Mutational analysis of a minibinder against a DinB family protein

The site on this DinB family protein from Chengkuizengella posed a problem of mixed chemistry: aromatic and aliphatic side chains lay among histidines, amides and charged groups. A binder covering such a surface has to bury the nonpolar parts while replacing the hydrogen bonds that polar groups would otherwise make with water. The starting design was a helical minibinder of 68 residues.

Target sequence: MKKDLVNELLQLNDWVLNLNRLEKETIYQPTAKDKWSIAEIISHLMFWDRYILEERMPFMVPNVSLKSNINVNEMNSKASEYSHSNPFDEIIDNLIDFRQKIVSILEQKTEKELYSNFKINDTELDLISYFNGTVVHDRHHMKQIDNFLNS

Starting binder sequence: MSKKTKKEIRKELLKMIDDGLADDDKSPFEIFVELINLSDYLKKVGQEDIFKEFDKRVKEHEEKEAKQ

Predicted complex (target, then binder):
Amino acid sequence: MKKDLVNELLQLNDWVLNLNRLEKETIYQPTAKDKWSIAEIISHLMFWDRYILEERMPFMVPNVSLKSNINVNEMNSKASEYSHSNPFDEIIDNLIDFRQKIVSILEQKTEKELYSNFKINDTELDLISYFNGTVVHDRHHMKQIDNFLNS
Amino acid sequence: MSKKTKKEIRKELLKMIDDGLADDDKSPFEIFVELINLSDYLKKVGQEDIFKEFDKRVKEHEEKEAKQ
Repeated sequence: MKKDLVNELLQLNDWVLNLNRLEKETIYQPTAKDKWSIAEIISHLMFWDRYILEERMPFMVPNVSLKSNINVNEMNSKASEYSHSNPFDEIIDNLIDFRQKIVSILEQKTEKELYSNFKINDTELDLISYFNGTVVHDRHHMKQIDNFLNS
Repeated sequence: MSKKTKKEIRKELLKMIDDGLADDDKSPFEIFVELINLSDYLKKVGQEDIFKEFDKRVKEHEEKEAKQ
């Protein structure tokens, strides 16, 4: 249901605010050998939300076919670089803002619109299935950070 | 060698999925995005059911992680 999806998406915003309490050393330490730091992970989430909000959601409407060839590794490298040159608290604020805008758009959709099909390349999707994937993405990285903090 | 067999294509797709699931920095979302990038090709080579196998492997991976 729309209310459950919106609540699941906004869970990230509540959780990420708790990271402002962490010391700089913890924020920039790799979460495991050769893995991203907390700062890189949060920047990664921010970059993907911005991309989804700006480049995908305008075309995720009934019977539209969007062509996409996004370079995942390049996006992730840019997000990592951004985390090293920008304040962590500003990255958190940007992530929260982009996520709130995404949720606001979803809240304006009817149930029919949420389940209406669109395509990205040849893959048929709807907003519910797409953003359930985003919730899984959130939880994966939240677990990555929580495991690191509890190690 | 310009053309891979159907079996070779499947093996490469499964490796991409399994390698992504083993990498903590990657999530099922990024793997899904890469599969979407390939979806025209997957249709052409008759591998569209890879999305079903992807869902299965993600579910198995999440169940394994929940027990740890």

All structures and binding outcomes were predictions drawn from modeled interfaces, and none was measured. In the starting model, a binder loop spanning D23 to S27 met target K35, W36, H137, H140 and Q144, and the binder's second helix ran from target H44 and W48 toward target I120 to T123. Each step mutated the working design, the best obtained up to that point, and was compared with it. All mutations were in the binder.

1. D24→P + D25→N + F29→W was predicted to be strongly affinity-reducing. In the loop, the D24 backbone had hydrogen-bonded to target H140 and Q144, and D25 to target Q144 and the W36 backbone. On the second helix, F29 had rested against target W48, I52 and H137. The variant could not be placed reliably, so the loss was not traceable to any one mutation, and the starting design was kept.

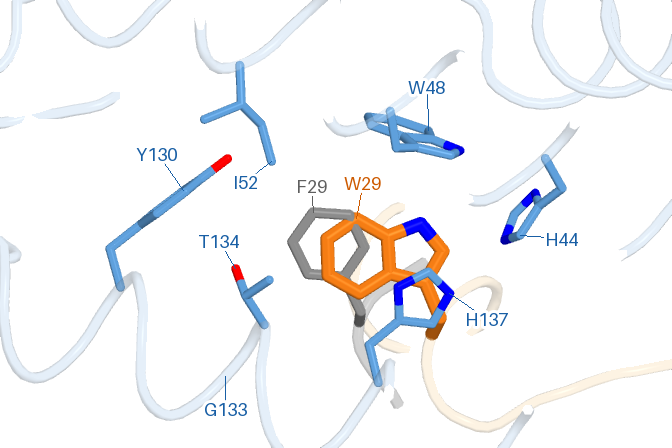
F29→W near target W48, I52 and H137, with the old side chain in gray, the new one in orange and target residues in blue. Only one of the repeated predictions is pictured each time, with dashes for its possible hydrogen bonds; a bond that most other predictions lack is treated as absent in the text.

2. F29→S + D40→K made the binder much less sticky toward the target in the prediction and was dropped. No dependable binding geometry emerged. Serine removed the ring that had covered target W48 and I52, while lysine reversed a charge on the second helix that had paired with target K67. Either could have accounted for the decline.

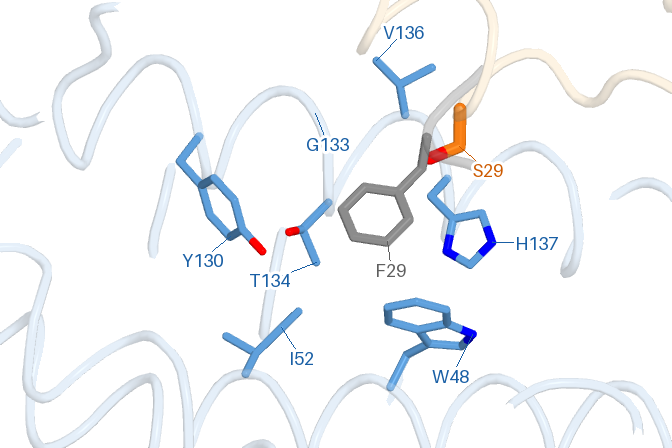
F29→S beside target W48, I52 and H137.

3. With F29→W + I36→M swapped in, the design was predicted to be a weaker binder and was set aside. I36, on the second helix, had lain against target I120 and T123. Both mutations kept hydrophobic character but changed shape, which may have disturbed the fit, although the modeled complex was too uncertain to show this.

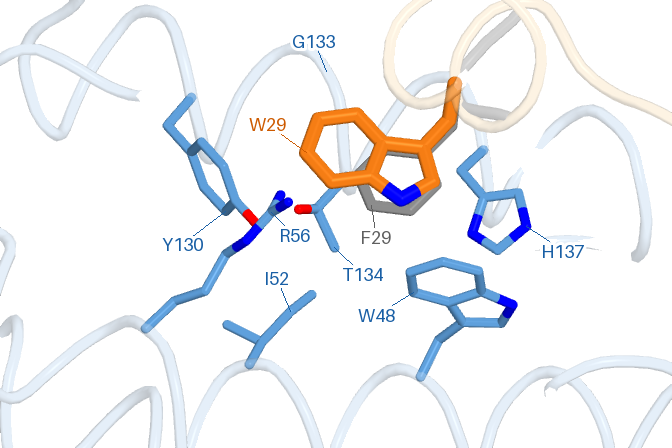
F29→W with target W48, I52, R56 and Y130.

4. Relative to the working design, K11→E + D25→N was expected to bind far worse and was not kept. Its placement was unresolved. K11, on the first helix, had made no consistent target contact, whereas D25 had nestled against target K35 and W36. Losing a carboxylate that accepted hydrogen bonds beside a lysine seemed the likelier cause, though it was not tested alone.

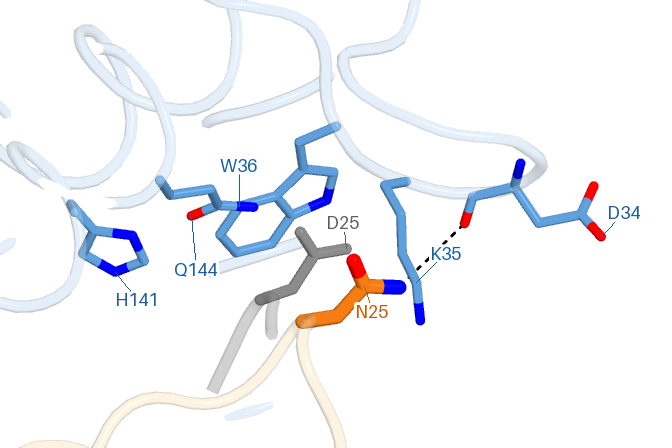
D25→N among target K35, W36 and Q144.

5. Carrying E30→Q + I36→E, the binder was predicted to engage the target more readily. On the second helix, E30 had hydrogen-bonded to target H44 and H137; Q30 instead bonded to target N76 and lay against H44, W48 and V72. Binder E36 kept the contact with target I120 and the backbone bond to N121, and added a salt bridge to target R56. A neutral amide is generally cheaper to bury than a carboxylate, and the new charge pair may also have helped. Although binder E65 lost its backbone bond to target K143, the variant became the working design.

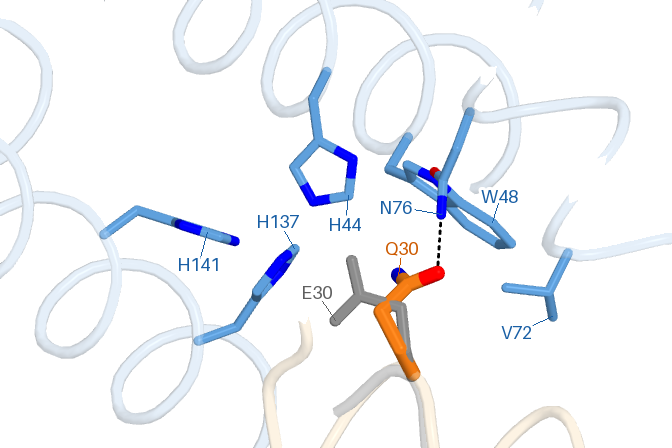
E30→Q among target H44, W48, V72, N76 and H137.

6. For the D24→A + E34→Q variant, predicted affinity declined sharply, and neither mutation was retained. D24 had touched target Q144 and bonded to H140 through its backbone, while E34, on the second helix, had leaned on target V72. Both mutations removed negative charge, but neither residue had formed a salt bridge with the target. With no trustworthy complex, the contacts left the drop unexplained.

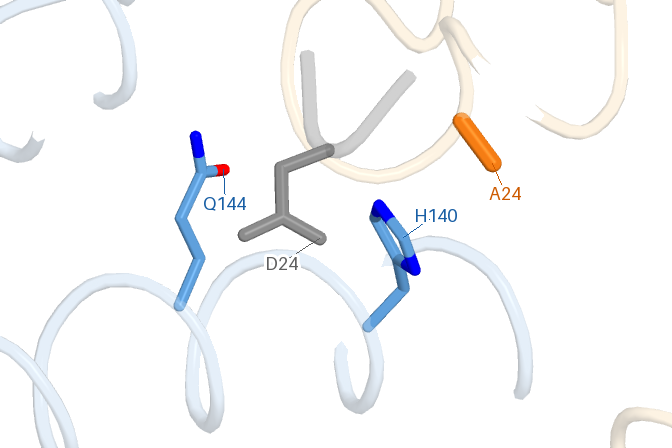
D24→A near target H140 and Q144, with the variant superimposed on the earlier design's pose.

7. F29→Y + E34→Q was predicted to be roughly affinity-neutral, and the working design stayed as it was. Y29 preserved the ring contacts with target W48 and H137 and added packing and a hydrogen bond with target Y130. Q34 still touched target V72. Binder S27 gained a hydrogen bond to target H137 while binder S39 lost one to the target D122 backbone, so gains and losses may have canceled.

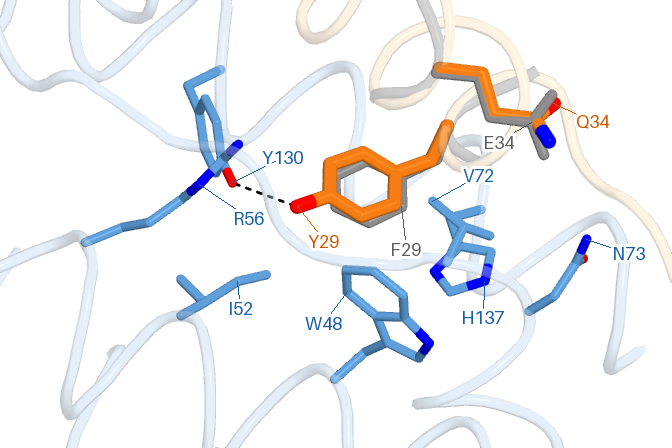
F29→Y + E34→Q with target W48, V72, Y130 and H137.

8. K26→I + F29→Y rendered the modeled binder stickier toward the target, and both mutations were carried forward. Y29 again bonded to target Y130, and binder S27 to target H137. Binder P28 now reached target H140, although Q30 lost its contact with target W48. In the loop, I26 kept the backbone bond to target H140. Comparison with step 7 suggested that the difference lay in adding isoleucine, retaining E34, or both.

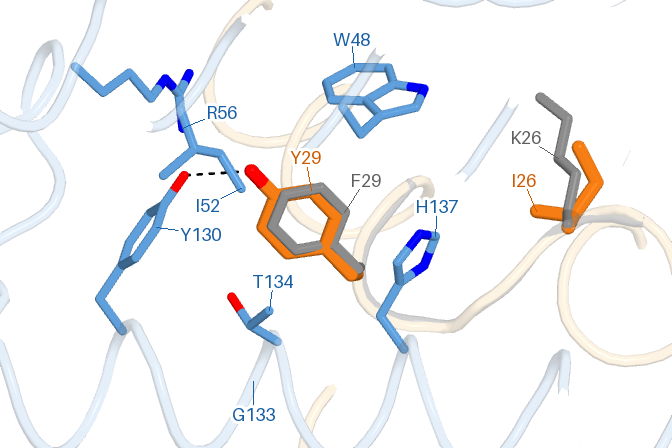
K26→I + F29→Y, shown with target W48, I52, Y130 and H137.

9. Swapping in D25→Q + E34→L gave a much weaker predicted binder with no settled position on the target, and it was discarded. Glutamine made residue 25 longer and neutral, plausibly upsetting its hydrogen bonds to target W36 and Q144. This agreed with steps 1 and 4, although placing leucine where E34 had met target V72 could also have contributed.

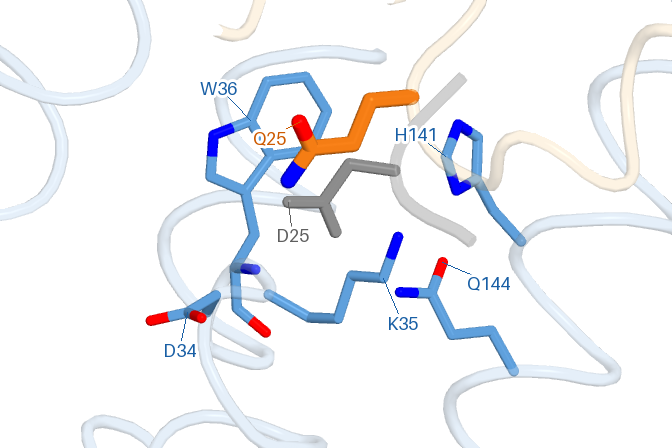
D25→Q beside target K35, W36 and Q144.

10. Compared with the working design, I26→S + F51→Q was expected to bind much worse and was rejected. I26 had bonded to target H140 through its backbone, and F51, on the third helix, had only grazed target T123, so direct contacts explained little. No reliable complex was obtained. Making both hydrophobic residues polar may have loosened the binder's own loop or helix packing.

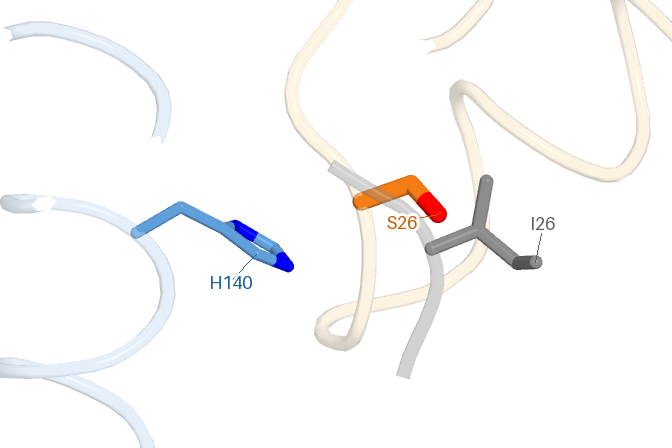
I26→S next to target H140.

11. With E34→Q + E62→L, the binder was predicted to engage the target far less readily, and the pair was left behind. Residue 34 still lay against target V72, and residue 62, on the third helix, still only brushed target V136. The losses appeared elsewhere: binder P28 left target H140, and binder S39 lost both its packing and its hydrogen bond with target D122. That bond had also disappeared in step 7, suggesting an indirect effect of the shared E34→Q.

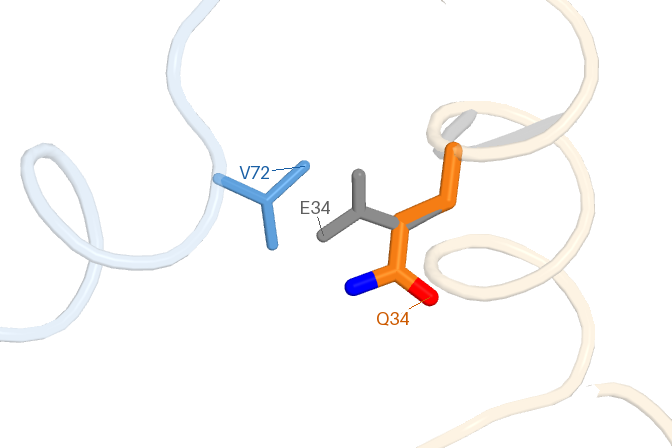
E34→Q next to target V72.

12. For S27→G + E36→R, computed affinity fell steeply, and the working design was unchanged. The variant had no well-defined bound arrangement. Arginine put a positive charge where E36 had paired with target R56, which probably introduced repulsion. Glycine removed the loop side chain that had sat against target H137 and H140, and may have added flexibility as well.

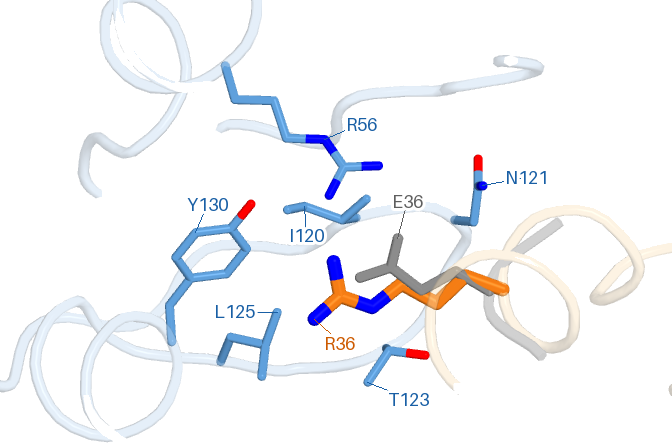
E36→R with target R56, I120, N121 and T123.

13. Y29→W + Q47→I was predicted to be affinity-enhancing and entered the working design. W29 gave up the bond to target Y130 but spread its larger ring across target W48, I52, G133 and H137. Binder E36 gained contact with target T123, and D40 with target N121 and the D122 backbone, while binder P28, F32 and V33 lost contacts with target V136, L125 and W48, respectively. I47, on the third helix, made no lasting target contact, though an indirect contribution was possible. Set against steps 1 and 3, the result suggested that the value of tryptophan depended on the accompanying sequence.

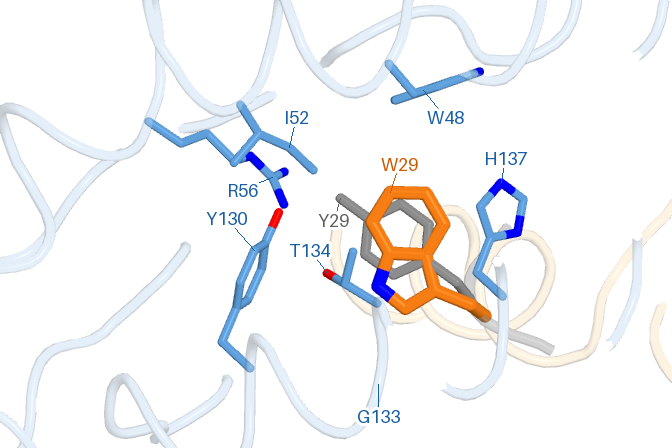
Y29→W among target W48, I52, G133 and H137.

14. D24→A + E34→Q, applied to the updated working design, left the binder far less sticky in the prediction and was not adopted. As in step 6, no credible complex formed. Alanine could in principle keep the backbone bond to target H140, and glutamine the contact with target V72, so the earlier contacts again offered no clear cause.

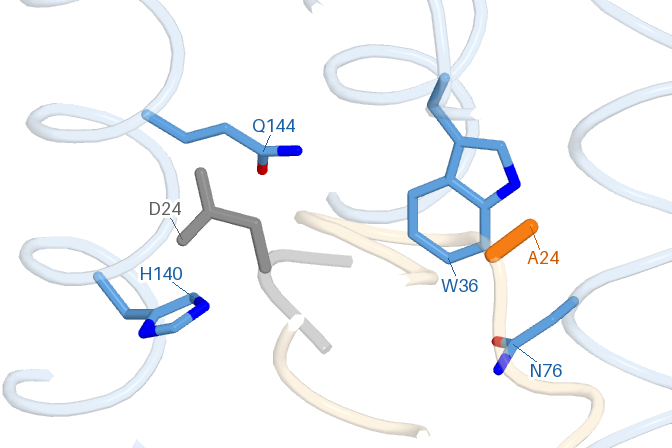
D24→A with target W36, N76, H140 and Q144, the variant overlaid on the earlier design's pose.

15. Once I26→T + S39→Y was swapped in, the design ended up a much weaker predicted binder and was abandoned. S39, on the second helix, had fitted against target D122 and bonded to its backbone, a role for which tyrosine may have been too bulky. Threonine also made position 26 more polar, as serine had in step 10. The variant's placement was too doubtful to distinguish these explanations.

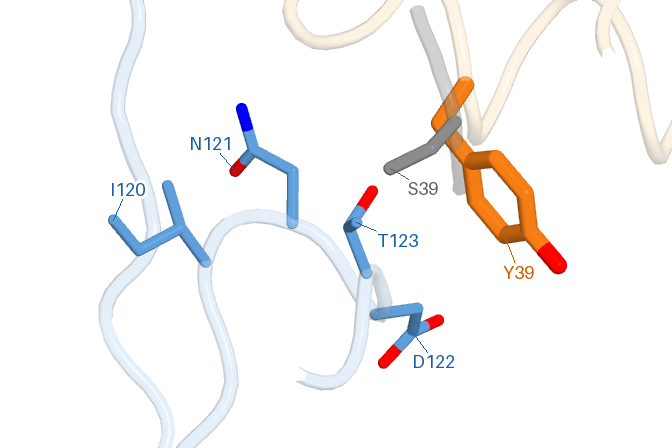
S39→Y beside target I120, N121, D122 and T123.

16. Relative to the working design, W29→Y + S39→T + D40→G was expected to bind far worse and was not taken forward. Its binding mode was undetermined. Tyrosine had been accommodated at position 29 before, which pointed toward the other mutations. Glycine removed the salt bridge to target K67, threonine added a branch beside target D122, and both tend to be poor helix formers.

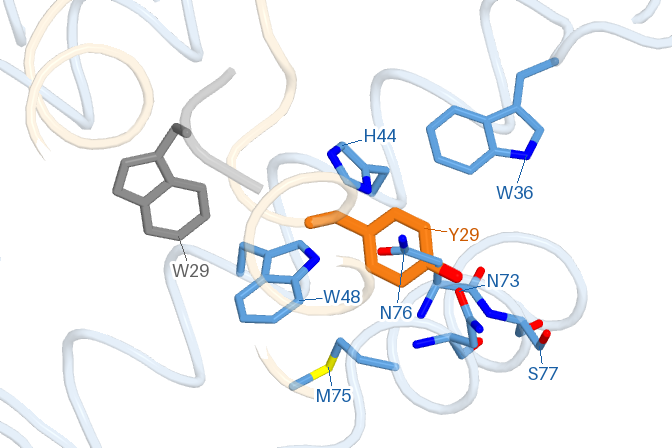
W29→Y with target H44, W48 and N76, the variant placed on the earlier design's pose.

17. Bearing D24→A + I26→V + L38→Q, the binder was predicted to engage the target more readily, and all three mutations were kept. The A24 backbone bonded to target Q144 as well as H140, V26 preserved its backbone bond to target H140, and binder P28 regained target V136. Q38, on the second helix, had no persistent target contact, like the leucine before it. Smaller side chains may have let the loop settle better, but no mutation was isolated. The tolerance of A24 implicated E34→Q, or its pairing with alanine, in steps 6 and 14.

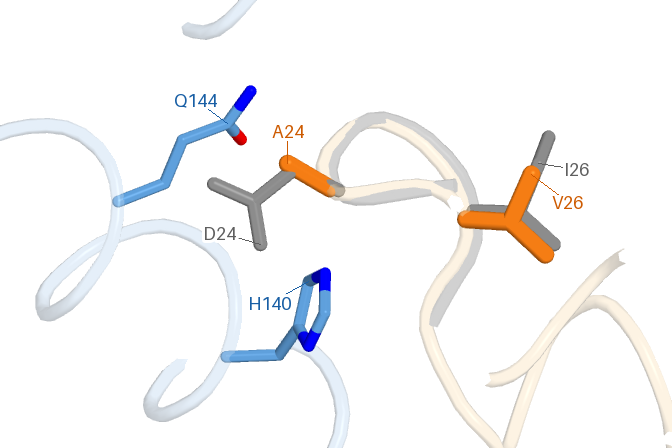
D24→A + I26→V near target H140 and Q144.

The design from step 17 was the best overall and was predicted to bind far better than the starting design, from which it differed by D24→A + K26→V + F29→W + E30→Q + I36→E + L38→Q + Q47→I.

Final binder sequence: MSKKTKKEIRKELLKMIDDGLADADVSPWQIFVELENQSDYLKKVGIEDIFKEFDKRVKEHEEKEAKQ

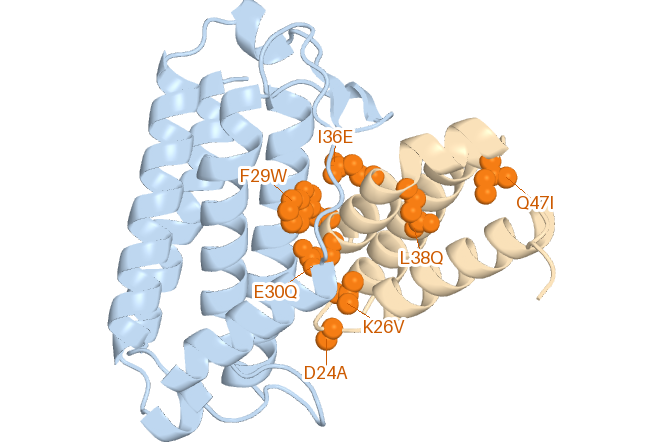
The final complex, with the target in pale blue, the binder in pale orange and side chains that differ from the start as orange spheres.

The predictions favored an interface carried by the binder's loop at positions 23 to 27 and its second helix, although mutations always came in groups and individual preferences remained inferences. On the helix, they favored an aromatic ring at 29 against target W48 and H137, ultimately tryptophan, and a neutral amide at 30 toward target N76. They also favored acidic side chains at 36 and 40 opposite target R56 and K67, and a small serine at 39 beside target D122. In the loop, they favored aspartate at 25 for target W36 and Q144, and serine at 27 for target H137. Positions 24 and 26 bonded through their backbones and accommodated alanine and a branched hydrophobic residue, respectively.

The predictions argued against replacing binder D25, placing positive charge at 36 or 40, enlarging residue 39, or introducing glycine at 27 or 40. Small polar residues at 26 or 29 and the loss of F51 also accompanied large predicted declines, and no variant that replaced E34 improved on the working design.